# Reshaping a minibinder for an SRPBCC family protein

The target is an SRPBCC family protein from Actinomycetes, possibly a single domain of it, and the binder has 94 residues. Nothing here is measured: every structure and binding effect is a computed prediction.

Target: MRFEVTTLASPEQVREALTDFTDRRLRIWSRTLDPRTYEVRELGDTWAVARESTAGSPFWVVCRYDWSDPDVVRWTVEECSWGGSGEGSVRATPTDGGGSRVEAEWTYTGATRRRDKMLLPMIGSAPMRAIIARGWTQALDRFAASPP

Starting binder: MIYVFAFFELLVLIAYAKVNGNKKIVKKLLKLLKKELNKWLDETSKEEFYEELGMSKEEFERKSESFAKHFFPEEGDEEFKKEFLKIIKDVINR

Structure prediction before any mutation:
């Protein structure tokens, strides 16, 4: 899966929003993140381990995030409800006027149950990309305008 | 197995129609969701339904409330939210 959004948030603000693993993450990503599933397991200066699920999703993931590289936020799947694996990354580059172009990419694989083999590709579908892209634009523009 | 796929596909399509402002399509898809869930439960036991769904009754209710909160958050969404949650509640109470 790959998508791009344009946001008013600066590259620094995009990185801040993506790497907040306090309870504020639930407020920043209130239209995406299921609060009942969200659990921070480990948190360091440039890395975190957290369990997350998109609202209404049949899946949950435990991801190890790493933002030691200032140009990219990366993650790998340590544990997930489909028993497989995955990885992803987000990069933000400046646009004219102080905002960002945000490029997101991720791949989730290794489903073995028939249900999961049928449902996992739906995450990367064109309708799902459109929903996610709009949600990210909305969250990041709101964060830029009124950082909590 | 085809029922569980149809259910989550309908959720994605409802969400997609909602974010695009296609209220007529949202209403049509909610009617279809009710029809497909009724058909699924007419053909399977409640125990089999939750096994195929891959979640408990309590988890299904919670995930459905989370979906409704996320995709019907606005003041103008109250009718859609009410209709969706009634469909879910009727399944739970069946």
């Amino acid at each position: 899966m790959r998508f791009e959004v344009t946001t008013l948030a600066s590259p620094e603000q995009v990185r801040e929003a993506l790497t907040d693993f306090t309870d504020r993450r639930l407020r920043i990503w209130s239209r995406t993140l299921d609060p009942r599933t969200y659990e921070v397991r480990e948190l360091g200066d440039t890395w975190a381990v957290a369990r997350e699920s998109t609202a209404g999703s049949p899946f949950w993931v435990v991801c190890r995030y790493d933002w030691s590289d200032p140009d990219v936020v990366r993650w790998t799947v340590e544990e997930c409800s489909w028993g497989g694996s995955g990885e992803g990354s987000v990069r933000a580059t400046p646009t004219d006027g102080g905002g960002s172009r945000v490029e997101a990419e991720w791949t989730y694989t290794g489903a073995t149950r028939r249900r999961d083999k049928m449902l996992l590709p739906m995450i990367g579908s064109a309708p799902m990309r459109a929903i996610i892209a709009r949600g990210w634009t909305q969250a990041l523009d709101r964060f830029a305008a009124s950082p909590p | 197995m085809i029922y569980v796929f149809a259910f989550f596909e309908l959720l994605v399509l409802i969400a997609y129609a909602k974010v695009n402002g296609n209220k007529k399509i949202v209403k049509k898809l909610l009617k279809l969701l009710k029809k497909e869930l009724n058909k699924w439960l007419d053909e399977t036991s409640k125990e089999e339904f939750y096994e195929e769904l891959g979640m408990s009754k309590e988890e299904f209710e919670r995930k459905s409330e989370s979906f409704a909160k996320h995709f019907f958050p606005e003041e103008g969404d109250e009718e859609f939210k009410k209709e969706f949650l009634k469909i879910i509640k009727d399944v739970i109470n069946r």

The binder grips mainly with two helices. Helix 1 lays F5, F8, V12 and Y16 along a largely hydrophobic stretch of the target that includes M118, L119, M122, P127 and I131. Helix 4 meets a more polar patch, where R62 and K63 form salt bridges with the target's D34.

Each mutant is built from, and compared with, the best design so far: the parent.

## A6→T

The binder's A6, in helix 1, makes no lasting target contact. Is the threonine mutant a weaker or stronger partner?

Result: Weaker, the prediction says, and no reliable pose emerges. Beta-branched threonine may suit the helix less well than alanine.

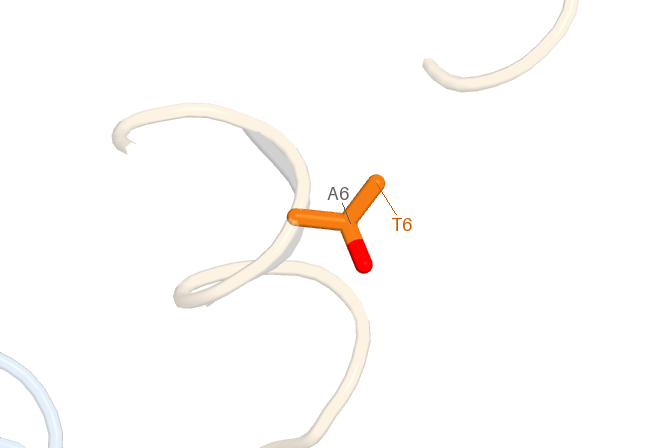
A6→T, with no target residue near enough to draw; close-ups show old side chains in gray, new ones in orange and target residues in blue. The close-ups each come from a single predicted structure, whose polar contacts are dashed; the text counts only contacts that most of the models share.

## F8→M, N20→G and R62→F

The binder's F8 rests against target P58 and L119, N20 grazes target R134, and R62 pairs with target D34. Does this trio make a stronger partner than the parent?

Result: No, a far weaker one is predicted, with no dependable pose. Losing a ring, losing a salt bridge or loosening helix 1 with glycine could each contribute.

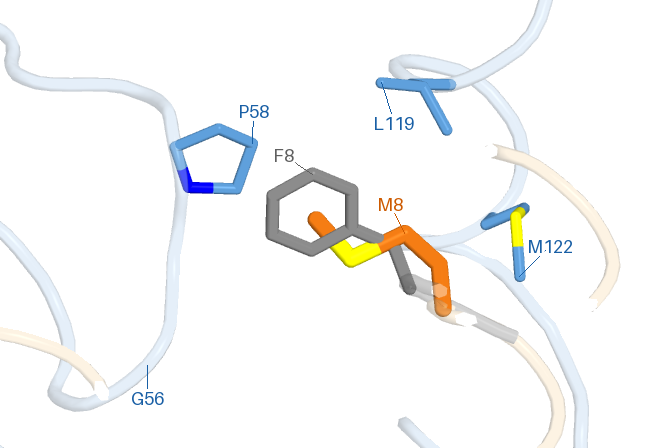
F8→M beside target G56, P58, L119 and M122.

## F8→Y and R62→Y

Besides pairing with target D34, the binder's R62 sits close to the like-charged target R36, while F8 covers target P58 and L119. Would you keep or drop tyrosines at both positions?

Result: Keep them; predicted binding improves, making this the parent. Y8 adds target M122 to its contacts, and Y62 hydrogen-bonds to target D34 and the R36 backbone. Relief of charge repulsion may help, though neither substitution is tested alone.

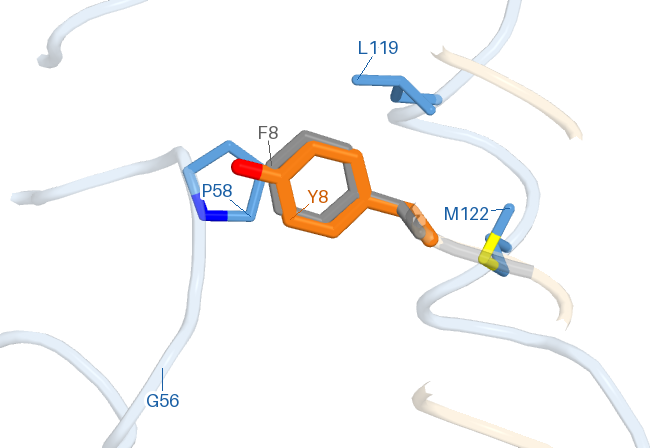
F8→Y beside target G56, P58, L119 and M122.

## V4→F, Y62→F and S66→T

The binder's V4 leans on target R115, Y62 bonds to target D34, and S66 skims target D34, A55 and G56. Do these substitutions improve binding?

Result: No, modelled binding is much worse, and the pose is uncertain. Both mutants with F62 fare badly, hinting that a polar group matters there, but both carry other changes.

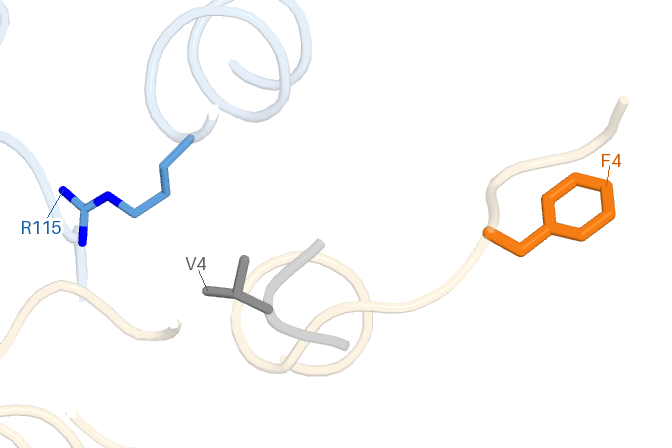
V4→F near target R115, with the mutant overlaid on the parent's pose.

## L13→I

The binder's L13, in helix 1, has no persistent target contact. Does isoleucine weaken or strengthen the pairing?

Result: It is predicted to weaken it. I13 makes no lasting contact either, so the interface offers no explanation.

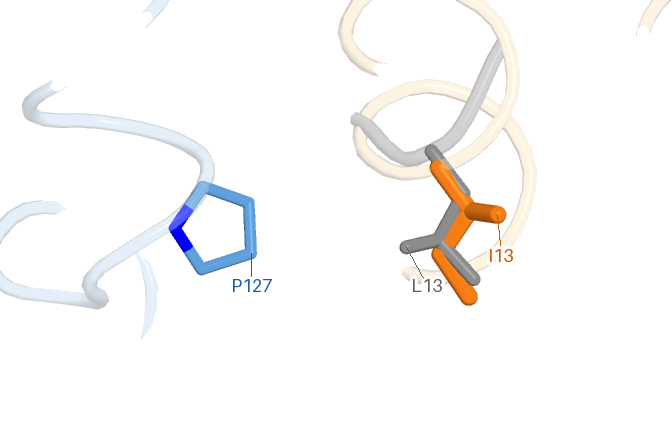
L13→I near target P127.

## Y16→L and Y62→H

The binder's Y16 spans target P127, A130 and I131, while Y62 engages target D34 and R36. Is this mutant a stronger partner than the parent?

Result: No, it is computed to be weaker. L16 loses target A130, and H62 keeps the bond to target D34 but not to the R36 backbone. Either loss might matter.

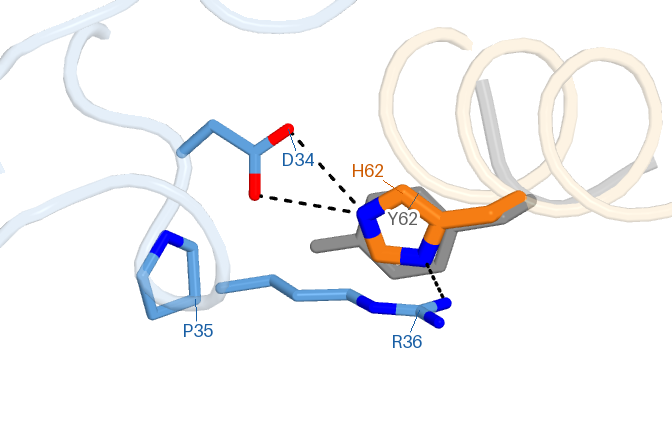
Y62→H beside target D34, P35 and R36.

## L53→A and S66→A

The binder's L53, in helix 3, hydrogen-bonds through its backbone to target R115, and S66 brushes target D34, A55 and G56. Keep two alanines, or drop them?

Result: Either way; predicted binding hardly shifts, so the parent stays. A53 preserves the bond, which needs no particular side chain. A66 settles against target A55, while binder K63 loses its salt bridge.

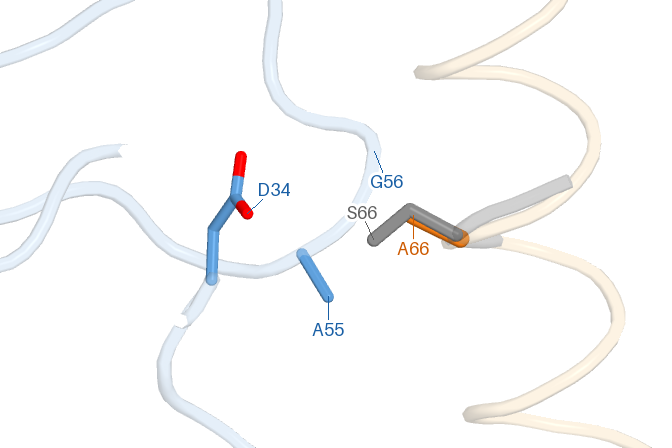
S66→A beside target D34, A55 and G56.

## T44→I, Y62→H and P73→A

The binder's loop residue T44 has no regular target contact, Y62 holds target D34 and R36, and P73 rests on target R31. Does changing all three improve binding?

Result: No, predicted binding worsens. H62 again lacks the bond to the target's R36 backbone, A73 only grazes target R31, and helix 1 sheds several hydrophobic contacts. The blame cannot be divided.

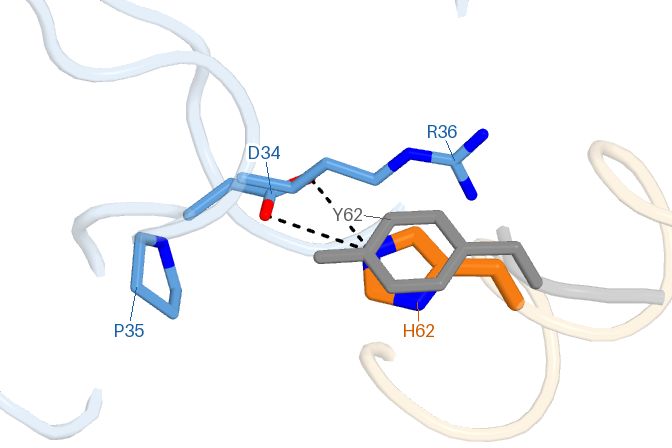
Y62→H beside target D34, P35 and R36.

## E9→D and K63→M

The binder's E9 lightly touches target M122, while K63 pairs with target D34 and bonds to the target's S57 backbone. Is the mutant weaker or stronger?

Result: Far weaker, by prediction, with no trustworthy pose. Methionine cannot replace lysine's polar bonds, and aspartate may also unsettle helix 1.

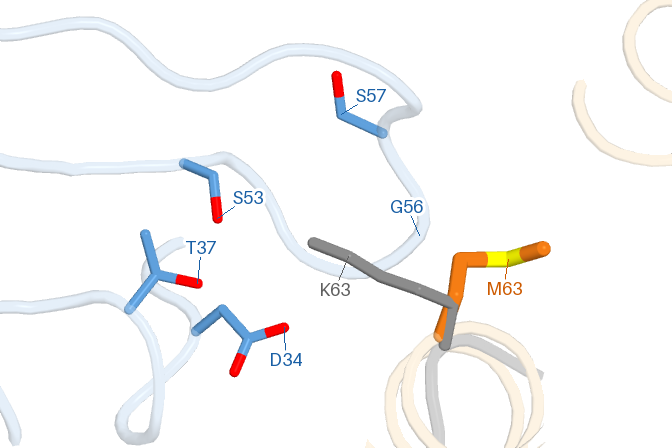
K63→M among target D34, T37, S53, G56 and S57.

## K69→R

The binder's K69, in helix 4, has no sustained target contact. Does arginine make a stronger partner?

Result: Yes, a stronger one is predicted, and it becomes the parent. R69 forms no firm contact either, leaving the gain unexplained.

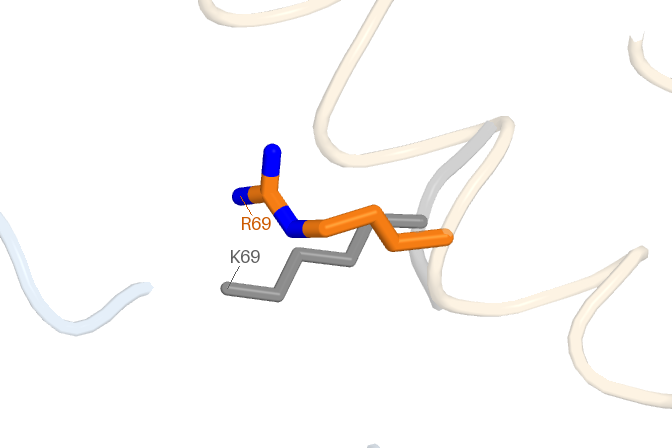
K69→R, with no target residue near enough to draw.

## Y16→K, G54→E and M55→F

The binder's Y16 covers target P127, A130 and I131. In a binder loop, G54 grazes target R115 and M55 makes no stable contact. Would you keep this mutant?

Result: Drop it; computed binding suffers badly. E54 pairs with target R113 and F55 skims target S57 and P58, but K16 retains only target P127. Reduced hydrophobic cover may be costly in this parent.

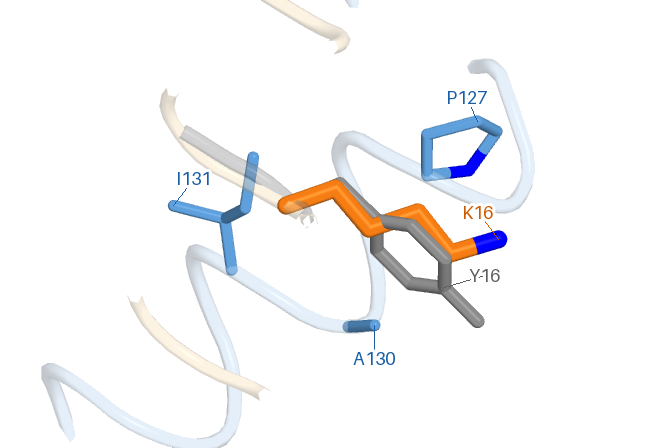
Y16→K beside target P127, A130 and I131.

## F5→K, G54→E and H70→A

The binder's F5 lies on target M118 and M122, and G54 brushes target R115. H70 contacts target R31, T32 and A55, bonding to R31's backbone. Does replacing them improve binding?

Result: Yes, in the model, and this becomes the parent. K5 keeps target M118, A70 keeps target R31, and E54 forms salt bridges with both target R113 and R115. That charge match plausibly helps, though the previous mutant shows E54 is no guarantee.

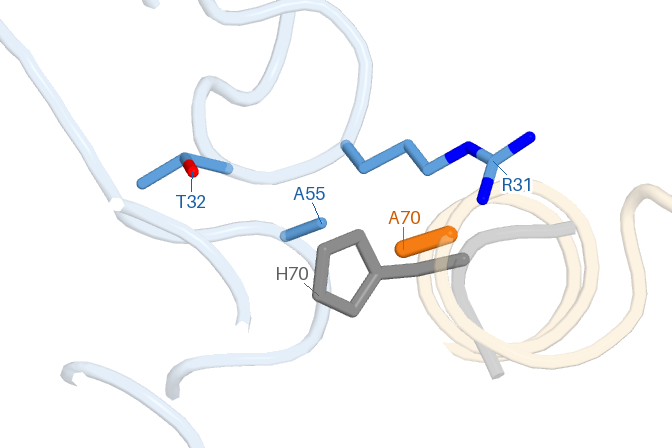
H70→A beside target R31, T32 and A55.

## K63→F and E74→D

The binder's K63 bonds to target D34, S53 and the S57 backbone, while loop residue E74 just reaches target R31. Weaker or stronger?

Result: Much weaker, the calculation suggests. F63 lies against target G56, S57 and P58, and D74 pairs with target R31. In this pose, those contacts seem poor compensation for lysine's bonds.

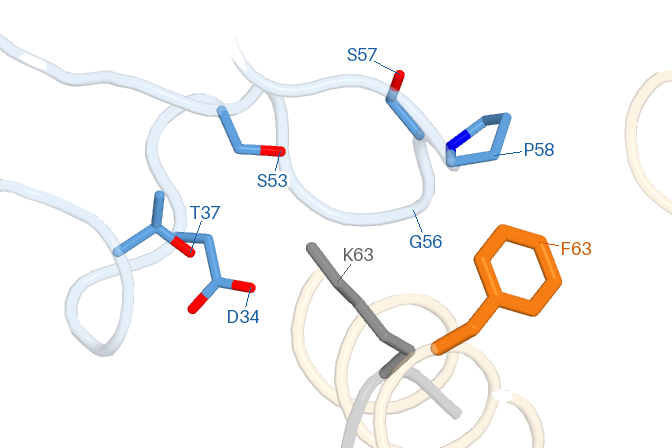
K63→F among target D34, T37, S53, G56, S57 and P58.

## E9→K and R69→K

The binder's E9 now rests on target M122, and R69 grazes target P35. Do two lysines make a stronger partner?

Result: No, an equivalent one is predicted, and the parent stays. K9 only skims target M122, and K69 has no lasting contact. Undoing K69→R has no net cost in this combination.

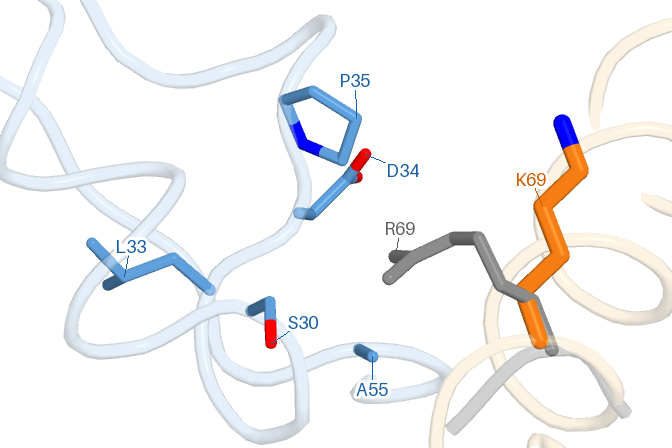
R69→K near target S30, L33, D34, P35 and A55.

## K63→N

The binder's K63 ties together target D34, S53 and S57. Keep asparagine there, or drop it?

Result: Drop it; predicted binding suffers. N63 hydrogen-bonds to target R36 but loses all three original links. This lone substitution suggests that lysine's reach and charge matter.

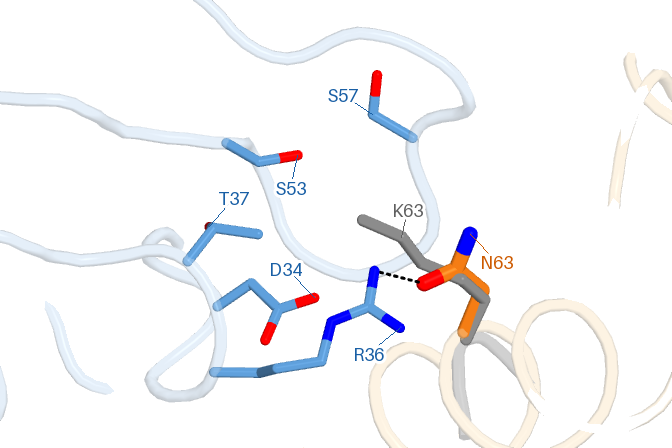
K63→N among target D34, R36, T37, S53 and S57.

## Y16→K, L32→E and M55→F

The binder's Y16 covers target P127, A130 and I131, L32 in helix 2 has no steady partner, and M55 brushes target P58. Does this set improve binding?

Result: Yes, predicted binding improves, giving a new parent. F55 presses against target P58, K16 keeps only target P127, and E32 makes no lasting contact. K16 and F55 appeared earlier in a much weaker mutant, so their value seems to depend on the other residues present.

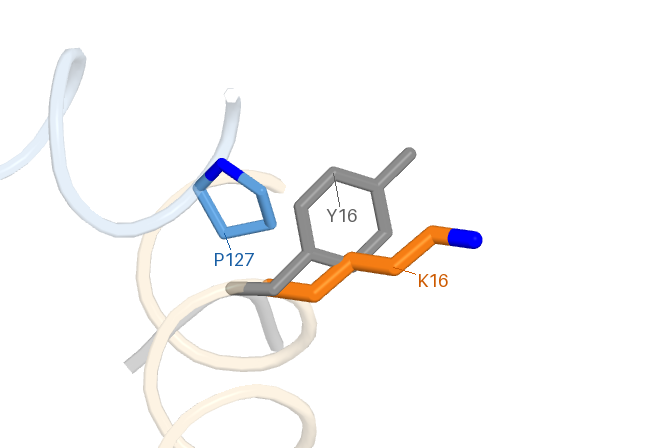
Y16→K beside target P127, with the old binder overlaid on the new pose.

## K63→F, F71→V and E74→D

The binder's K63 bonds to target D34, S53 and S57, F71 contacts target M128 and I131, and E74 has no regular partner. Is this mutant weaker or stronger?

Result: Apparently neither, by prediction, so the parent stays. The pose shifts: F63 reaches target P58, L119 and M122, V71 retains target I131, and D74 pairs with target R31. This hydrophobic seat may offset the loss of lysine's bonds.

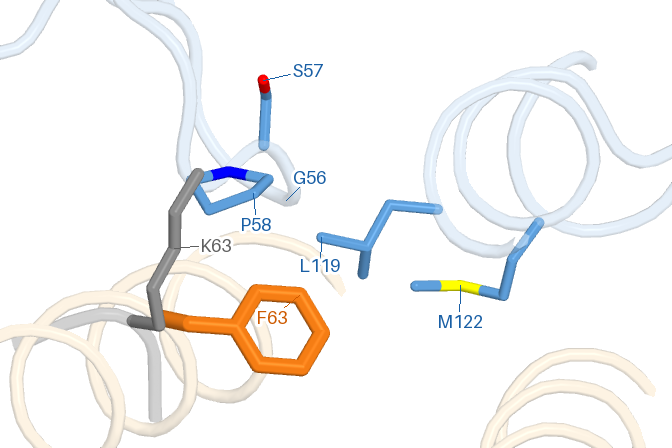
K63→F near target G56, S57, P58, L119 and M122, with the old binder overlaid on the new pose.

## What this target wants

The best design carries F5→K, F8→Y, Y16→K, L32→E, G54→E, M55→F, R62→Y, K69→R and H70→A. It has a confidently modelled interface and is predicted to bind far better than the start.

Final binder: MIYVKAFYELLVLIAKAKVNGNKKIVKKLLKELKKELNKWLDETSKEEFYEELEFSKEEFEYKSESFARAFFPEEGDEEFKKEFLKIIKDVINR

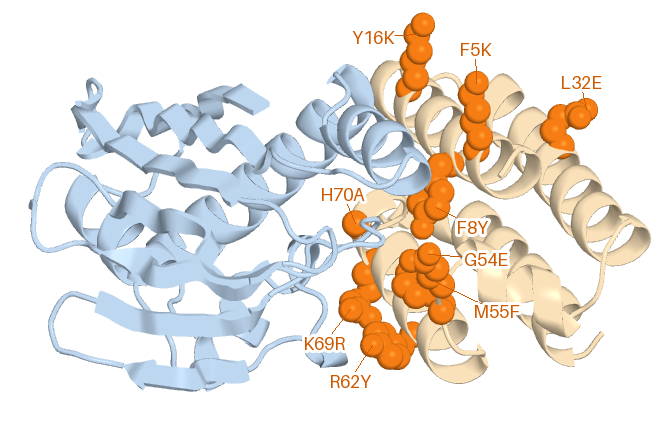
The final complex, with the target pale blue, the binder pale orange and changed side chains as orange spheres.

The predictions favor hydrophobic cover from binder Y8, V12, V19 and F71 across the target's L119 to I131 stretch, with rings at 8 and 55 against target P58. Binder positions 5 and 16 can accept lysine in the right combination.

At the polar patches, they favor binder glutamate 54 facing target R113 and R115, tyrosine 62 against target D34 and R36, and lysine 63 linking target D34, S53 and S57. Of these, only lysine 63 is backed by a single substitution.

They discourage phenylalanine or histidine at binder position 62, though neither is tested alone, and replacing K63, which at best breaks even in a shifted pose. They also argue against threonine at 6 and isoleucine at 13 in helix 1, even though neither position holds the target directly.